Side-chain edits in an antibody Fv against head completion nuclease

The starting design is an antibody Fv whose heavy and light variable domains sit across a patch of strands on the target, head completion nuclease.

Target sequence: MKWCDVTPSVTEWGSEEIIIPYISPVDGRRHRYFPDFYVKVKGKKYLVEVKPFKQTLEPKTQKRHTKRYINEVVTYAVNQAKWKAATEFCKDNSWEFMLITEKELKI

Starting design: VH: EVQLVQSGAEVKKPGSSVKVSCKASGGTFSKLFFSWVRQAPGQGLEWMGVIFLIRGYINYAQKFQGRVTITADESTSTAYMELSSLRSEDTAVYYCARESYSSSLLDSWGQGTLVTVSS VL: NFMLTQPHSVSESPGKTVTISCTRSSGSIGKFSVQWYQQRPGSAPTTVIYEDKIRPSGVPDRFSGSIDSSSNSASLTISGLKTEDEADYYCQSTGNLKPTTVFGGGTKLTVL

Backbone model:
């Protein structure tokens, strides 16, 4: 069940793809980020990303750099770059970037 | 490396439809992005639309909205473009092209399919 | 929505240098990658520059790309022109919203 379908104040949600360019910390090159969806609520436009709450947190530093730990650090760094770029885009356009986790969805 | 092979040339009457196929080899088909681009004789490149299989997203250029349908069949690794209500100005070479996920680069092109619309 | 405007044709002698411009009508040219394609008659386009200035493997280093923010344009520069460079050239870019791909109108390069 999508958040937009159960929120009565949402006046528009859509299939429009918004493309956010960002610089990947992995290779230093321009990549494209596609936020999960766009909504319009009481005339204001939002870009929305849905992620598990754990993925919004910086991985705890570990003594051993296992493959799993390295993957978690890289994922966090890439997400931070994406979300920073999306936040800047939204500020430039009087939109708002929203990160929604299971805590906001109460599931 | 992704390779794209298109269906053969077609001659069509005005008012009919054409469906051009584009078979992909190499890469994982479900992770491929396909754009369709046409070129009328002596004219420039004209983007028609894209399908993003990973996101289940399809976008058509406004000029073709309502006449073009882009689909894909994962079991045969084939993308399709269907253009309906054909008219003489639809005579063109139709290309499929793979679009890079990280940028909008069209980095692999099919050989092109000539569609001739004549009465 | 935006357009990419190119000159319709350019010509120059072998050994000389040409520059083909690509001007973006709205939004900053520098925010999205610009690609350049070469097309010879009867053939599909091939990439000569991507991500503004990167050459694919096999493209001679006499092909270069650049961005000029002040004129909101991209440029393809071909130095040391050869007769095999005679072709049509297209710039291409994208934006935040639909359409996701825009081509310039194309430039016919004649090498005389």
């Amino acid at each position: 069940m999508k958040w937009c379908d159960v929120t009565p104040s949402v006046t528009e949600w859509g299939s429009e793809e918004i493309i956010i360019p960002y610089i990947s910390p992995v290779d230093g090159r321009r990549h494209r980020y596609f936020p999960d969806f766009y909504v319009k609520v009481k005339g204001k436009k939002y870009l929305v990303e849905v992620k598990p709450f754990k993925q919004t947190l910086e991985p705890k530093t570990q003594k051993r750099h296992t493959k799993r730990y390295i993957n978690e650090v890289v994922t966090y760094a890439v997400n931070q770059a994406k979300w920073k770029a999306a936040t800047e885009f939204c500020k430039d356009n009087s939109w708002e970037f929203m990160l929604i986790t299971e805590k906001e969805l109460k599931i | 490396e992704v390779q794209l092979v298109q269906s053969g040339a077609e001659v069509k009457k005005p008012g009919s439809s054409v469906k051009v196929s584009c078979k992909a080899s190499g890469g994982t088909f479900s992770k491929l992005f396909f754009s369709w681009v046409r070129q009328a004789p002596g004219q420039g490149l004209e983007w028609m639309g894209v399908i993003f299989l990973i996101r289940g997203y399809i976008n058509y250029a406004q000029k073709f909205q309502g006449r073009v349908t882009i689909t894909a069949d994962e079991s045969t690794s084939t993308a399709y473009m269907e253009l309906s209500s054909l008219r003489s100005e639809d005579t063109a070479v139709y290309y499929c092209a793979r679009e890079s996920y990280s940028s909008s680069l069209l980095d692999s092109w099919g050989q092109g399919t000539l569609v001739t619309v004549s009465s | 929505n935006f357009m990419l405007t190119q000159p319709h044709s350019v010509s120059e002698s072998p050994g000389k240098t040409v520059t083909i411009s690509c001007t973006r009508s709205s939004g900053s040219i520098g925010k999205f990658s610009v690609q350049w394609y070469q097309q010879r008659p009867g053939s599909a386009p091939t990439t000569v520059i991507y991500e503004d200035k990167i050459r694919p493997s096999g493209v001679p280093d006499r092909f270069s790309g650049s961005i000029d923010s002040s004129s909101n344009s991209a440029s393809l520069t071909i130095s040391g022109l050869k007769t095999e460079d005679e072709a049509d050239y297209y710039c291409q870019s994208t934006g935040n919203l639909k359409p996701t791909t825009v081509f310039g109108g194309g430039t016919k390069l004649t090498v005389l």

Every structure and outcome here is computed, with nothing measured in a lab. Binder residues carry H: for the heavy chain or L: for the light, and target residues have no prefix. Numbering runs sequentially along each chain, without an antibody scheme.

The third heavy loop gathers around target R32, with a salt bridge from H:E99 and backbone hydrogen bonds from H:S100 through H:S103. H:F52, H:R55 and H:Y101 lie against F34, and H:R55 also pairs with E17. In the light chain, H:E99 has acidic counterparts in L:E51 and L:D52, which pair with R29 and R30 respectively, while L:N96 bonds to the backbone of I19. Each round edits the best design so far, called the parent.

Round 1 makes H:S100E, and predicted binding is reduced. The serine bonds to R32 through its backbone, whereas the glutamate variant cannot be placed reliably on the target. An acid near an arginine sounds attractive, but a backbone contact does not mean the side chain points toward that arginine.

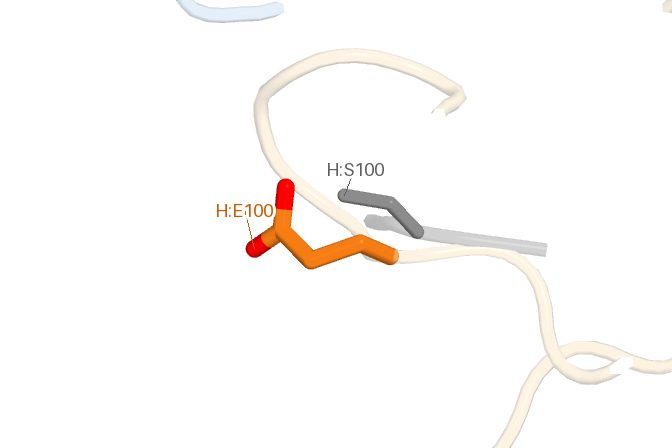
H:S100E, with the old side chain gray and the new one orange; target residues, blue in close-ups, are too distant to appear here. Only one of the repeated predictions is pictured each time, with dashes for its possible hydrogen bonds; only those that persist from model to model count as bonds in the text.

Round 2 makes L:F32L+L:E51Y, and computed affinity is on par with the parent's. The leucine keeps the contact with P21 and adds I19. The tyrosine trades the salt bridge to R29 for packing against it and a hydrogen bond to the R30 backbone. The heavy chain gains contacts, but L:N96 lets go of I19 and F89, so gains and losses may cancel. The parent stays.

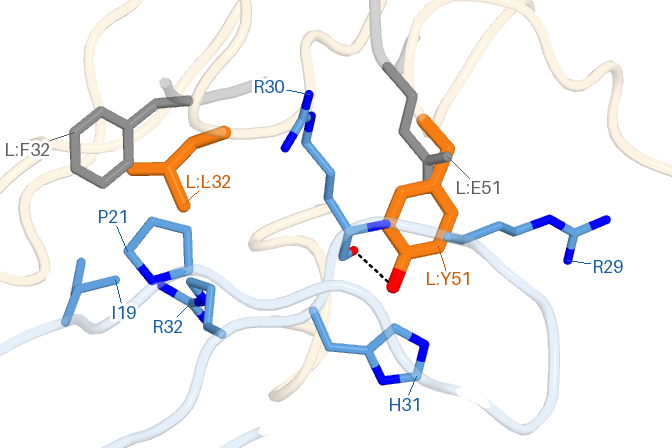
L:F32L+L:E51Y with target I19, P21 and R29 through R32.

Round 3 makes H:S100D, which appears to have no real effect on modelled binding and is not kept. The backbone bond to R32 survives, and H:S102 gains a hydrogen bond to target H31. Since aspartate is tolerated, glutamate's trouble may lie in its extra length more than its charge.

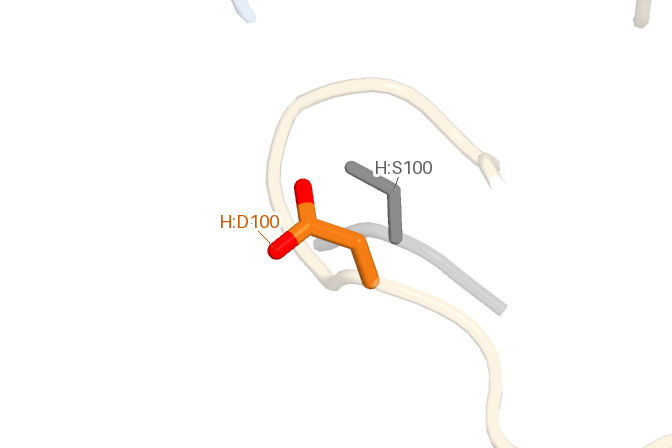
H:S100D, with no target residue near enough to draw.

Round 4 makes H:S100P+L:L97Y, and the pair is predicted to help binding. Proline keeps the backbone bond to R32 and may stiffen the loop. Where the leucine only grazes E17 and I18, the larger tyrosine rests on I18 and on F89 in a target helix. H:R55 loses its bond to the P35 backbone. Either edit could be responsible for the gain, and both enter the new parent.

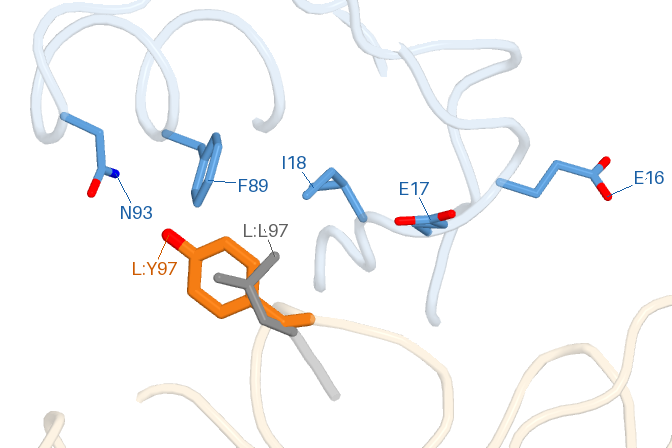
L:L97Y with target E16, E17, I18, F89 and N93.

Round 5 makes H:R55L, with affinity estimated to be far lower than the parent's. In this parent the arginine forms a salt bridge with E16, and the leucine variant has no dependable docking position. Leucine cannot pair with an acid, which suggests that the acidic E16 and E17 loop needs a positive partner.

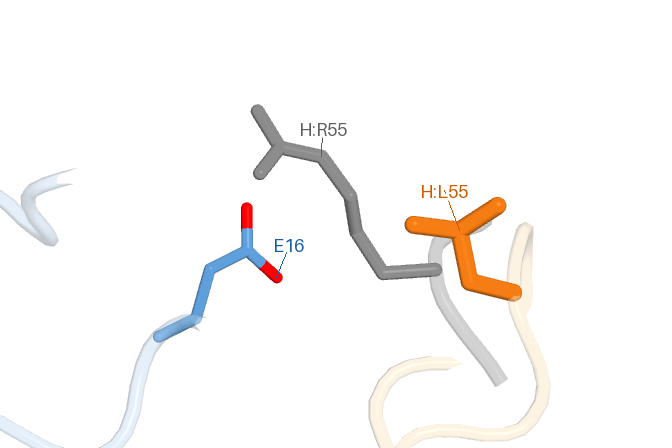
H:R55L laid onto the parent's pose, beside target E16.

Round 6 makes H:Y101E+L:N96T, and predicted binding falls. In the parent, the tyrosine covers F34 and bonds to R32 through its backbone, while the asparagine holds the I19 backbone and touches F89. The variant's placement is uncertain, and with both sites disturbed the loss cannot be assigned to either.

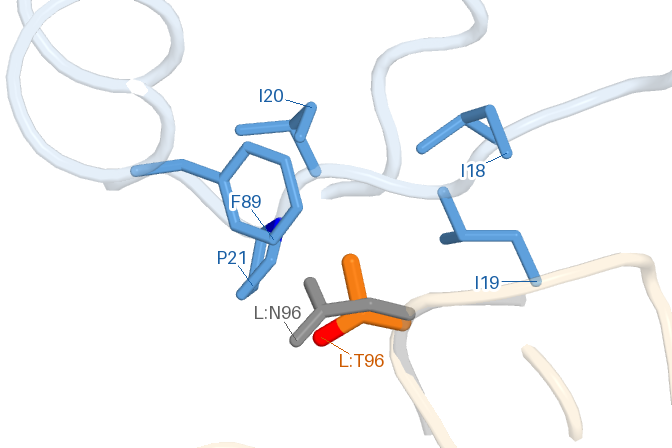
L:N96T with target I18 through P21 and F89.

Round 7 makes H:S104T, and computed affinity declines relative to the parent. Serine scarcely reaches R32, while threonine packs against it. The added contact does not explain the loss, though the extra methyl group may crowd an arginine already closely held by the loop.

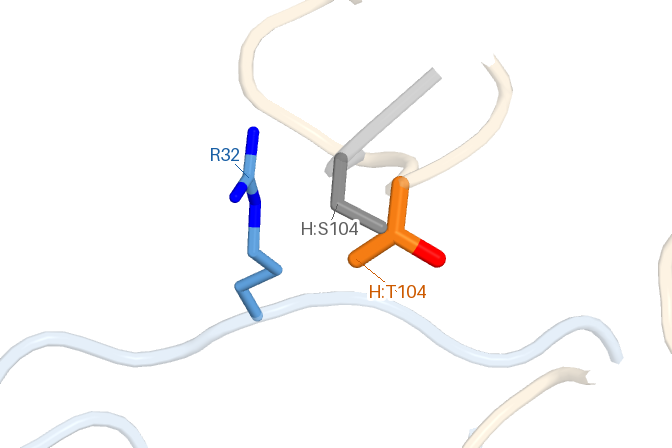
H:S104T beside target R32.

Round 8 makes H:F33Y+L:P99K, which appears to impair modelled binding severely. The parent's phenylalanine lies against F34 and its proline against I19, but the variant finds no convincing fit. Both edits bring polar groups to nonpolar contacts, a plausible cost that this pair cannot apportion.

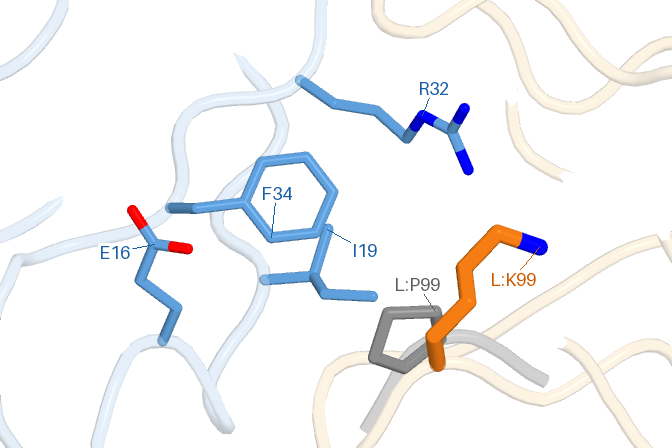
L:P99K with target E16, I19, R32 and F34.

Round 9 makes L:S33N, which is predicted to help binding greatly. Serine already hydrogen-bonds to R30. Asparagine does too, but also bonds to its backbone and packs along it. The longer amide, able both to donate and to accept hydrogen bonds, seems well matched to this strand. The edit earns the credit alone, and this variant becomes the parent.

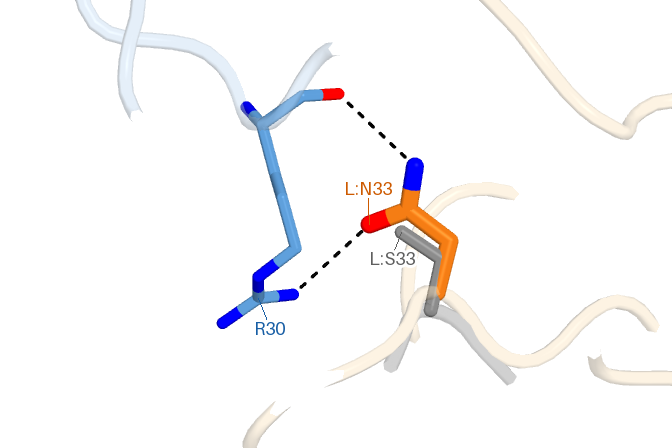
L:S33N beside target R30.

Round 10 makes L:N33D+L:N96T, with affinity estimated to be far below the parent's. The original asparagines hold R30 and I19, and without them no reliable complex emerges. Aspartate lacks the amide's hydrogen-bond donor, and threonine is shorter and branched, so either could loosen the grip on the target's backbone.

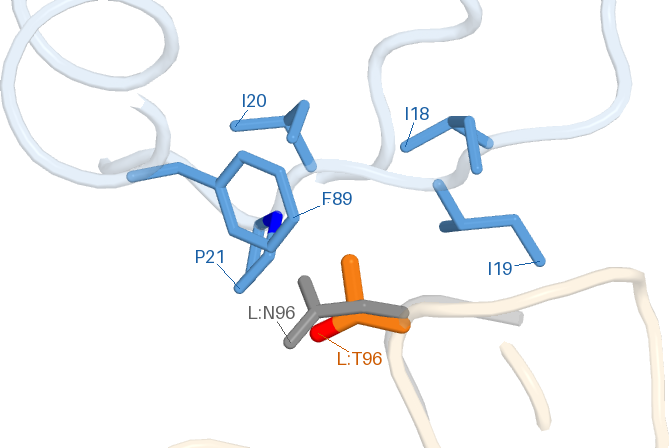
L:N96T among target I18, I19, I20, P21 and F89.

Round 11 makes H:S104R+L:G30K, and predicted binding drops sharply. In the parent, the serine sits at the edge of R32 and the glycine backbone bonds to R30. The variant has no trustworthy pose. Long positive side chains beside target arginines could bring both crowding and repulsion.

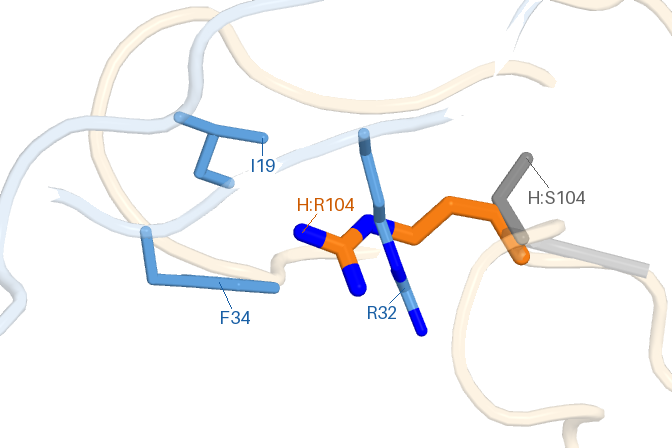
H:S104R laid onto the parent's pose, with target I19, R32 and F34.

Round 12 makes H:Y101V+L:K98Y, and computed affinity declines steeply. Valine retains the backbone bond to R32 and contact with F34. At L:98, the lysine's salt bridge to E17 gives way to a tyrosine that only brushes E16, E17 and I19. The lost charge pair is the visible change, but the smaller side chain at H:101 may also matter.

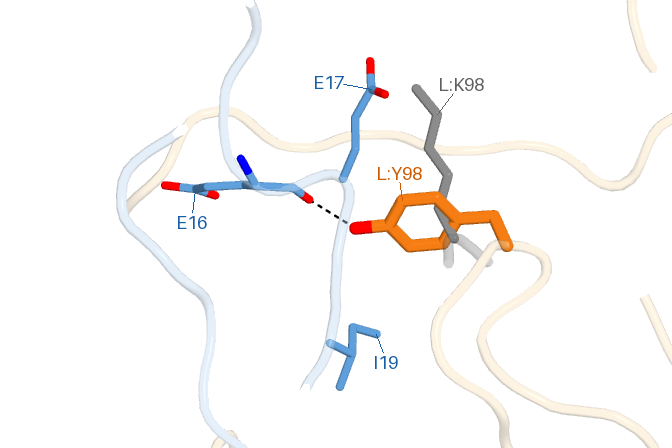
L:K98Y with target E16, E17 and I19.

Round 13 makes L:P99L, which appears to leave modelled binding about where it is. Proline has no consistent target contact in this parent, whereas leucine reaches E17, I19 and F34. Meanwhile the L:K31 backbone loses a bond to R30, perhaps offsetting the new packing. The parent is unchanged.

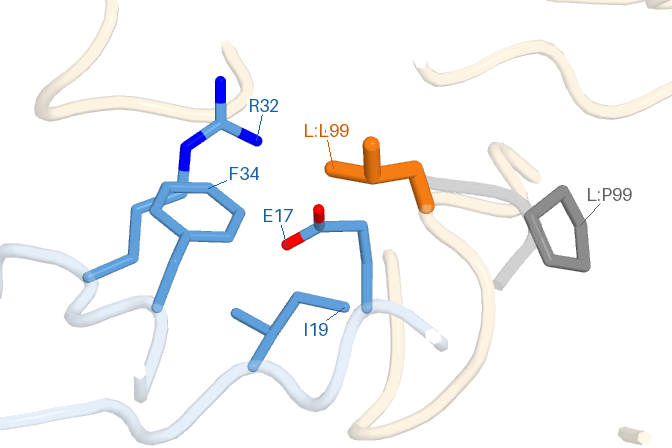
L:P99L with target E17, I19, R32 and F34.

Round 14 makes H:Y101D+H:S104E, and the pair is predicted to hinder binding badly. Glutamate packs against R32, which serine hardly reaches, but forms no salt bridge. Aspartate gives up the tyrosine's hold on R32 and F34. Backbone bonds also disappear between H:S102 and R32, and from L:K31 and L:N33 to R30. Added negative charge seems a poor substitute for a close fit along this basic strand.

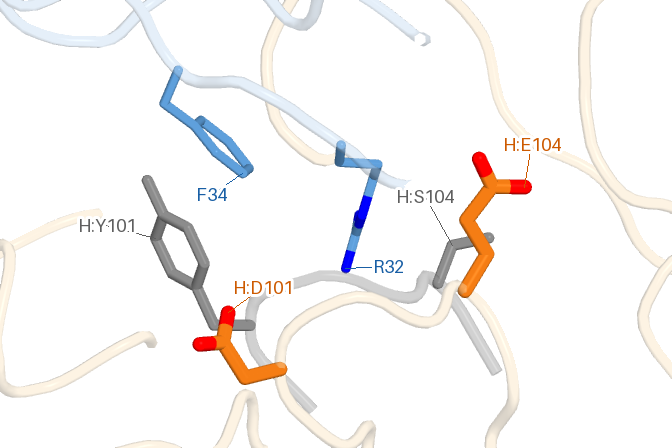
H:Y101D+H:S104E with target R32 and F34.

Round 15 makes L:Y50H, with affinity estimated to be close to the parent's. Either ring at this framework position only skims R29, so the site probably contributes little. The edit is not carried forward.

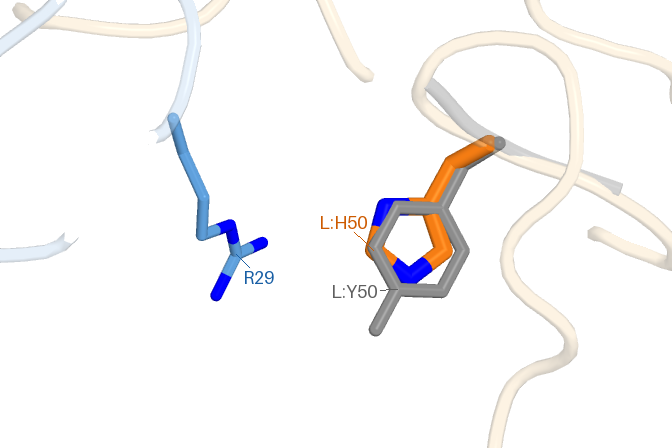
L:Y50H beside target R29.

Round 16 makes H:F33E, and predicted binding is reduced. Packing on F34 is exchanged for a salt bridge to R32, while H:F52 picks up F34 and L:Y97 picks up W95. These contacts do not account for the decline. Burying a charge beside F34 may cost more than the salt bridge returns.

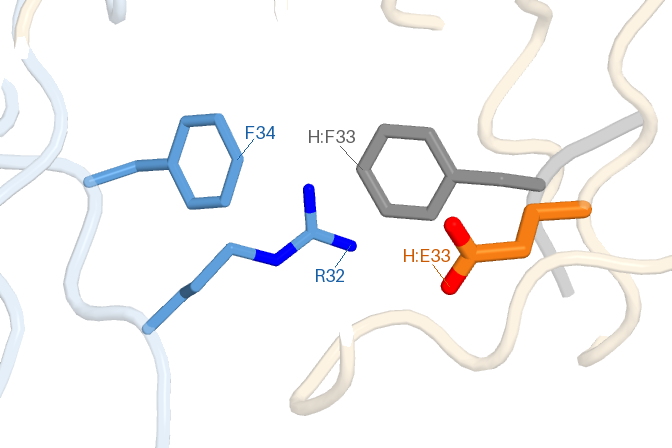
H:F33E with target R32 and F34.

Round 17 makes H:F33I+L:P99L, which appears to improve modelled binding. Isoleucine leaves the phenylalanine's contact with F34 and just grazes R32, while leucine, unlike the proline, settles on I19 and F34. H:F52 gains E17 and F34, and H:R55 shifts to E17, giving up its salt bridge with E16. Because L:P99L alone is neutral on the same parent, the gain seems to need H:F33I, possibly to make room for the leucine. Both edits join the parent.

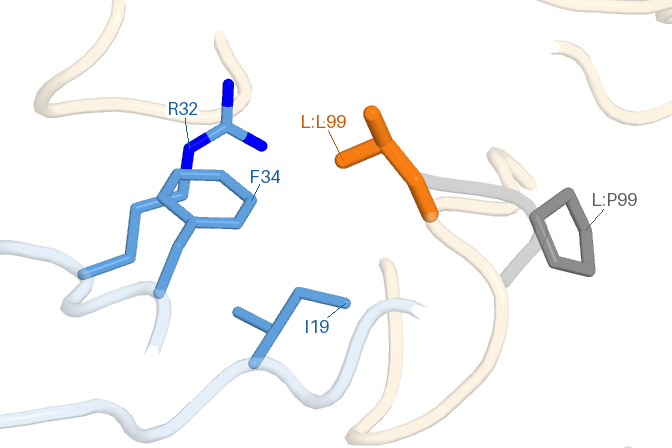
L:P99L with target I19, R32 and F34.

Round 18 makes H:F52V+H:E99T, and computed affinity falls far below the parent's. Valine loses the ring's contacts with E17 and F34, and threonine reduces the salt bridge with R32 to a hydrogen bond. Either shortened side chain could explain the loss.

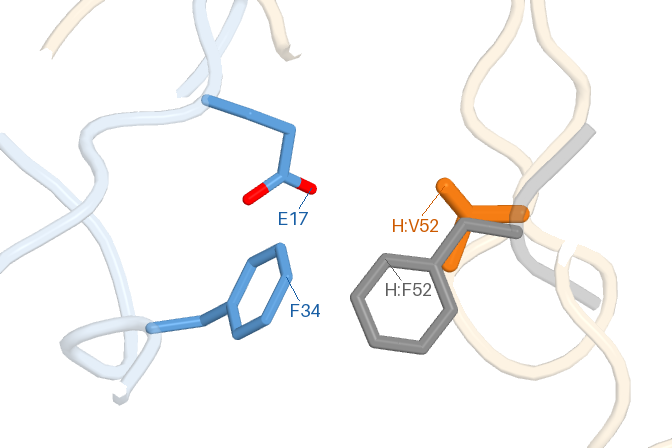
H:F52V with target E17 and F34.

The best design overall comes from round 17. It carries H:F33I+H:S100P+L:S33N+L:L97Y+L:P99L, has a confidently modelled interface, and is predicted to bind far better than the start.

Final design: VH: EVQLVQSGAEVKKPGSSVKVSCKASGGTFSKLIFSWVRQAPGQGLEWMGVIFLIRGYINYAQKFQGRVTITADESTSTAYMELSSLRSEDTAVYYCAREPYSSSLLDSWGQGTLVTVSS VL: NFMLTQPHSVSESPGKTVTISCTRSSGSIGKFNVQWYQQRPGSAPTTVIYEDKIRPSGVPDRFSGSIDSSSNSASLTISGLKTEDEADYYCQSTGNYKLTTVFGGGTKLTVL

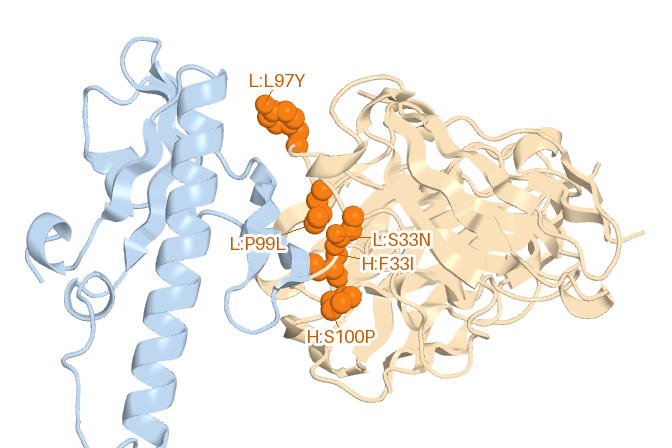
The whole final complex, with the target pale blue, the binder pale orange and side chains that differ from the start as orange spheres.

The predictions favor a binder that follows the basic strand from R29 to R32 with well-placed polar groups. That means acids at H:99, L:51 and L:52, backbone bonds from H:100 through H:103, and asparagine at L:33, the clearest single gain. They also favor arginine at H:55 facing E16 and E17. With support only from paired edits, they favor proline at H:100, aromatic rings at H:52 and H:101 over F34, asparagine at L:96 on I19, tyrosine at L:97 against I18 and F89, and lysine at L:98 near E17. Isoleucine at H:33 does well together with leucine at L:99.

The changes to avoid, on these predictions, are enlarging the serine at H:104, placing polar or charged groups at H:33 or L:99, and adding glutamate at H:100 or acids at H:101 simply because R32 is nearby. Charge appears useful here only where it reaches a partner without disturbing the backbone bonds or the nonpolar packing around F34.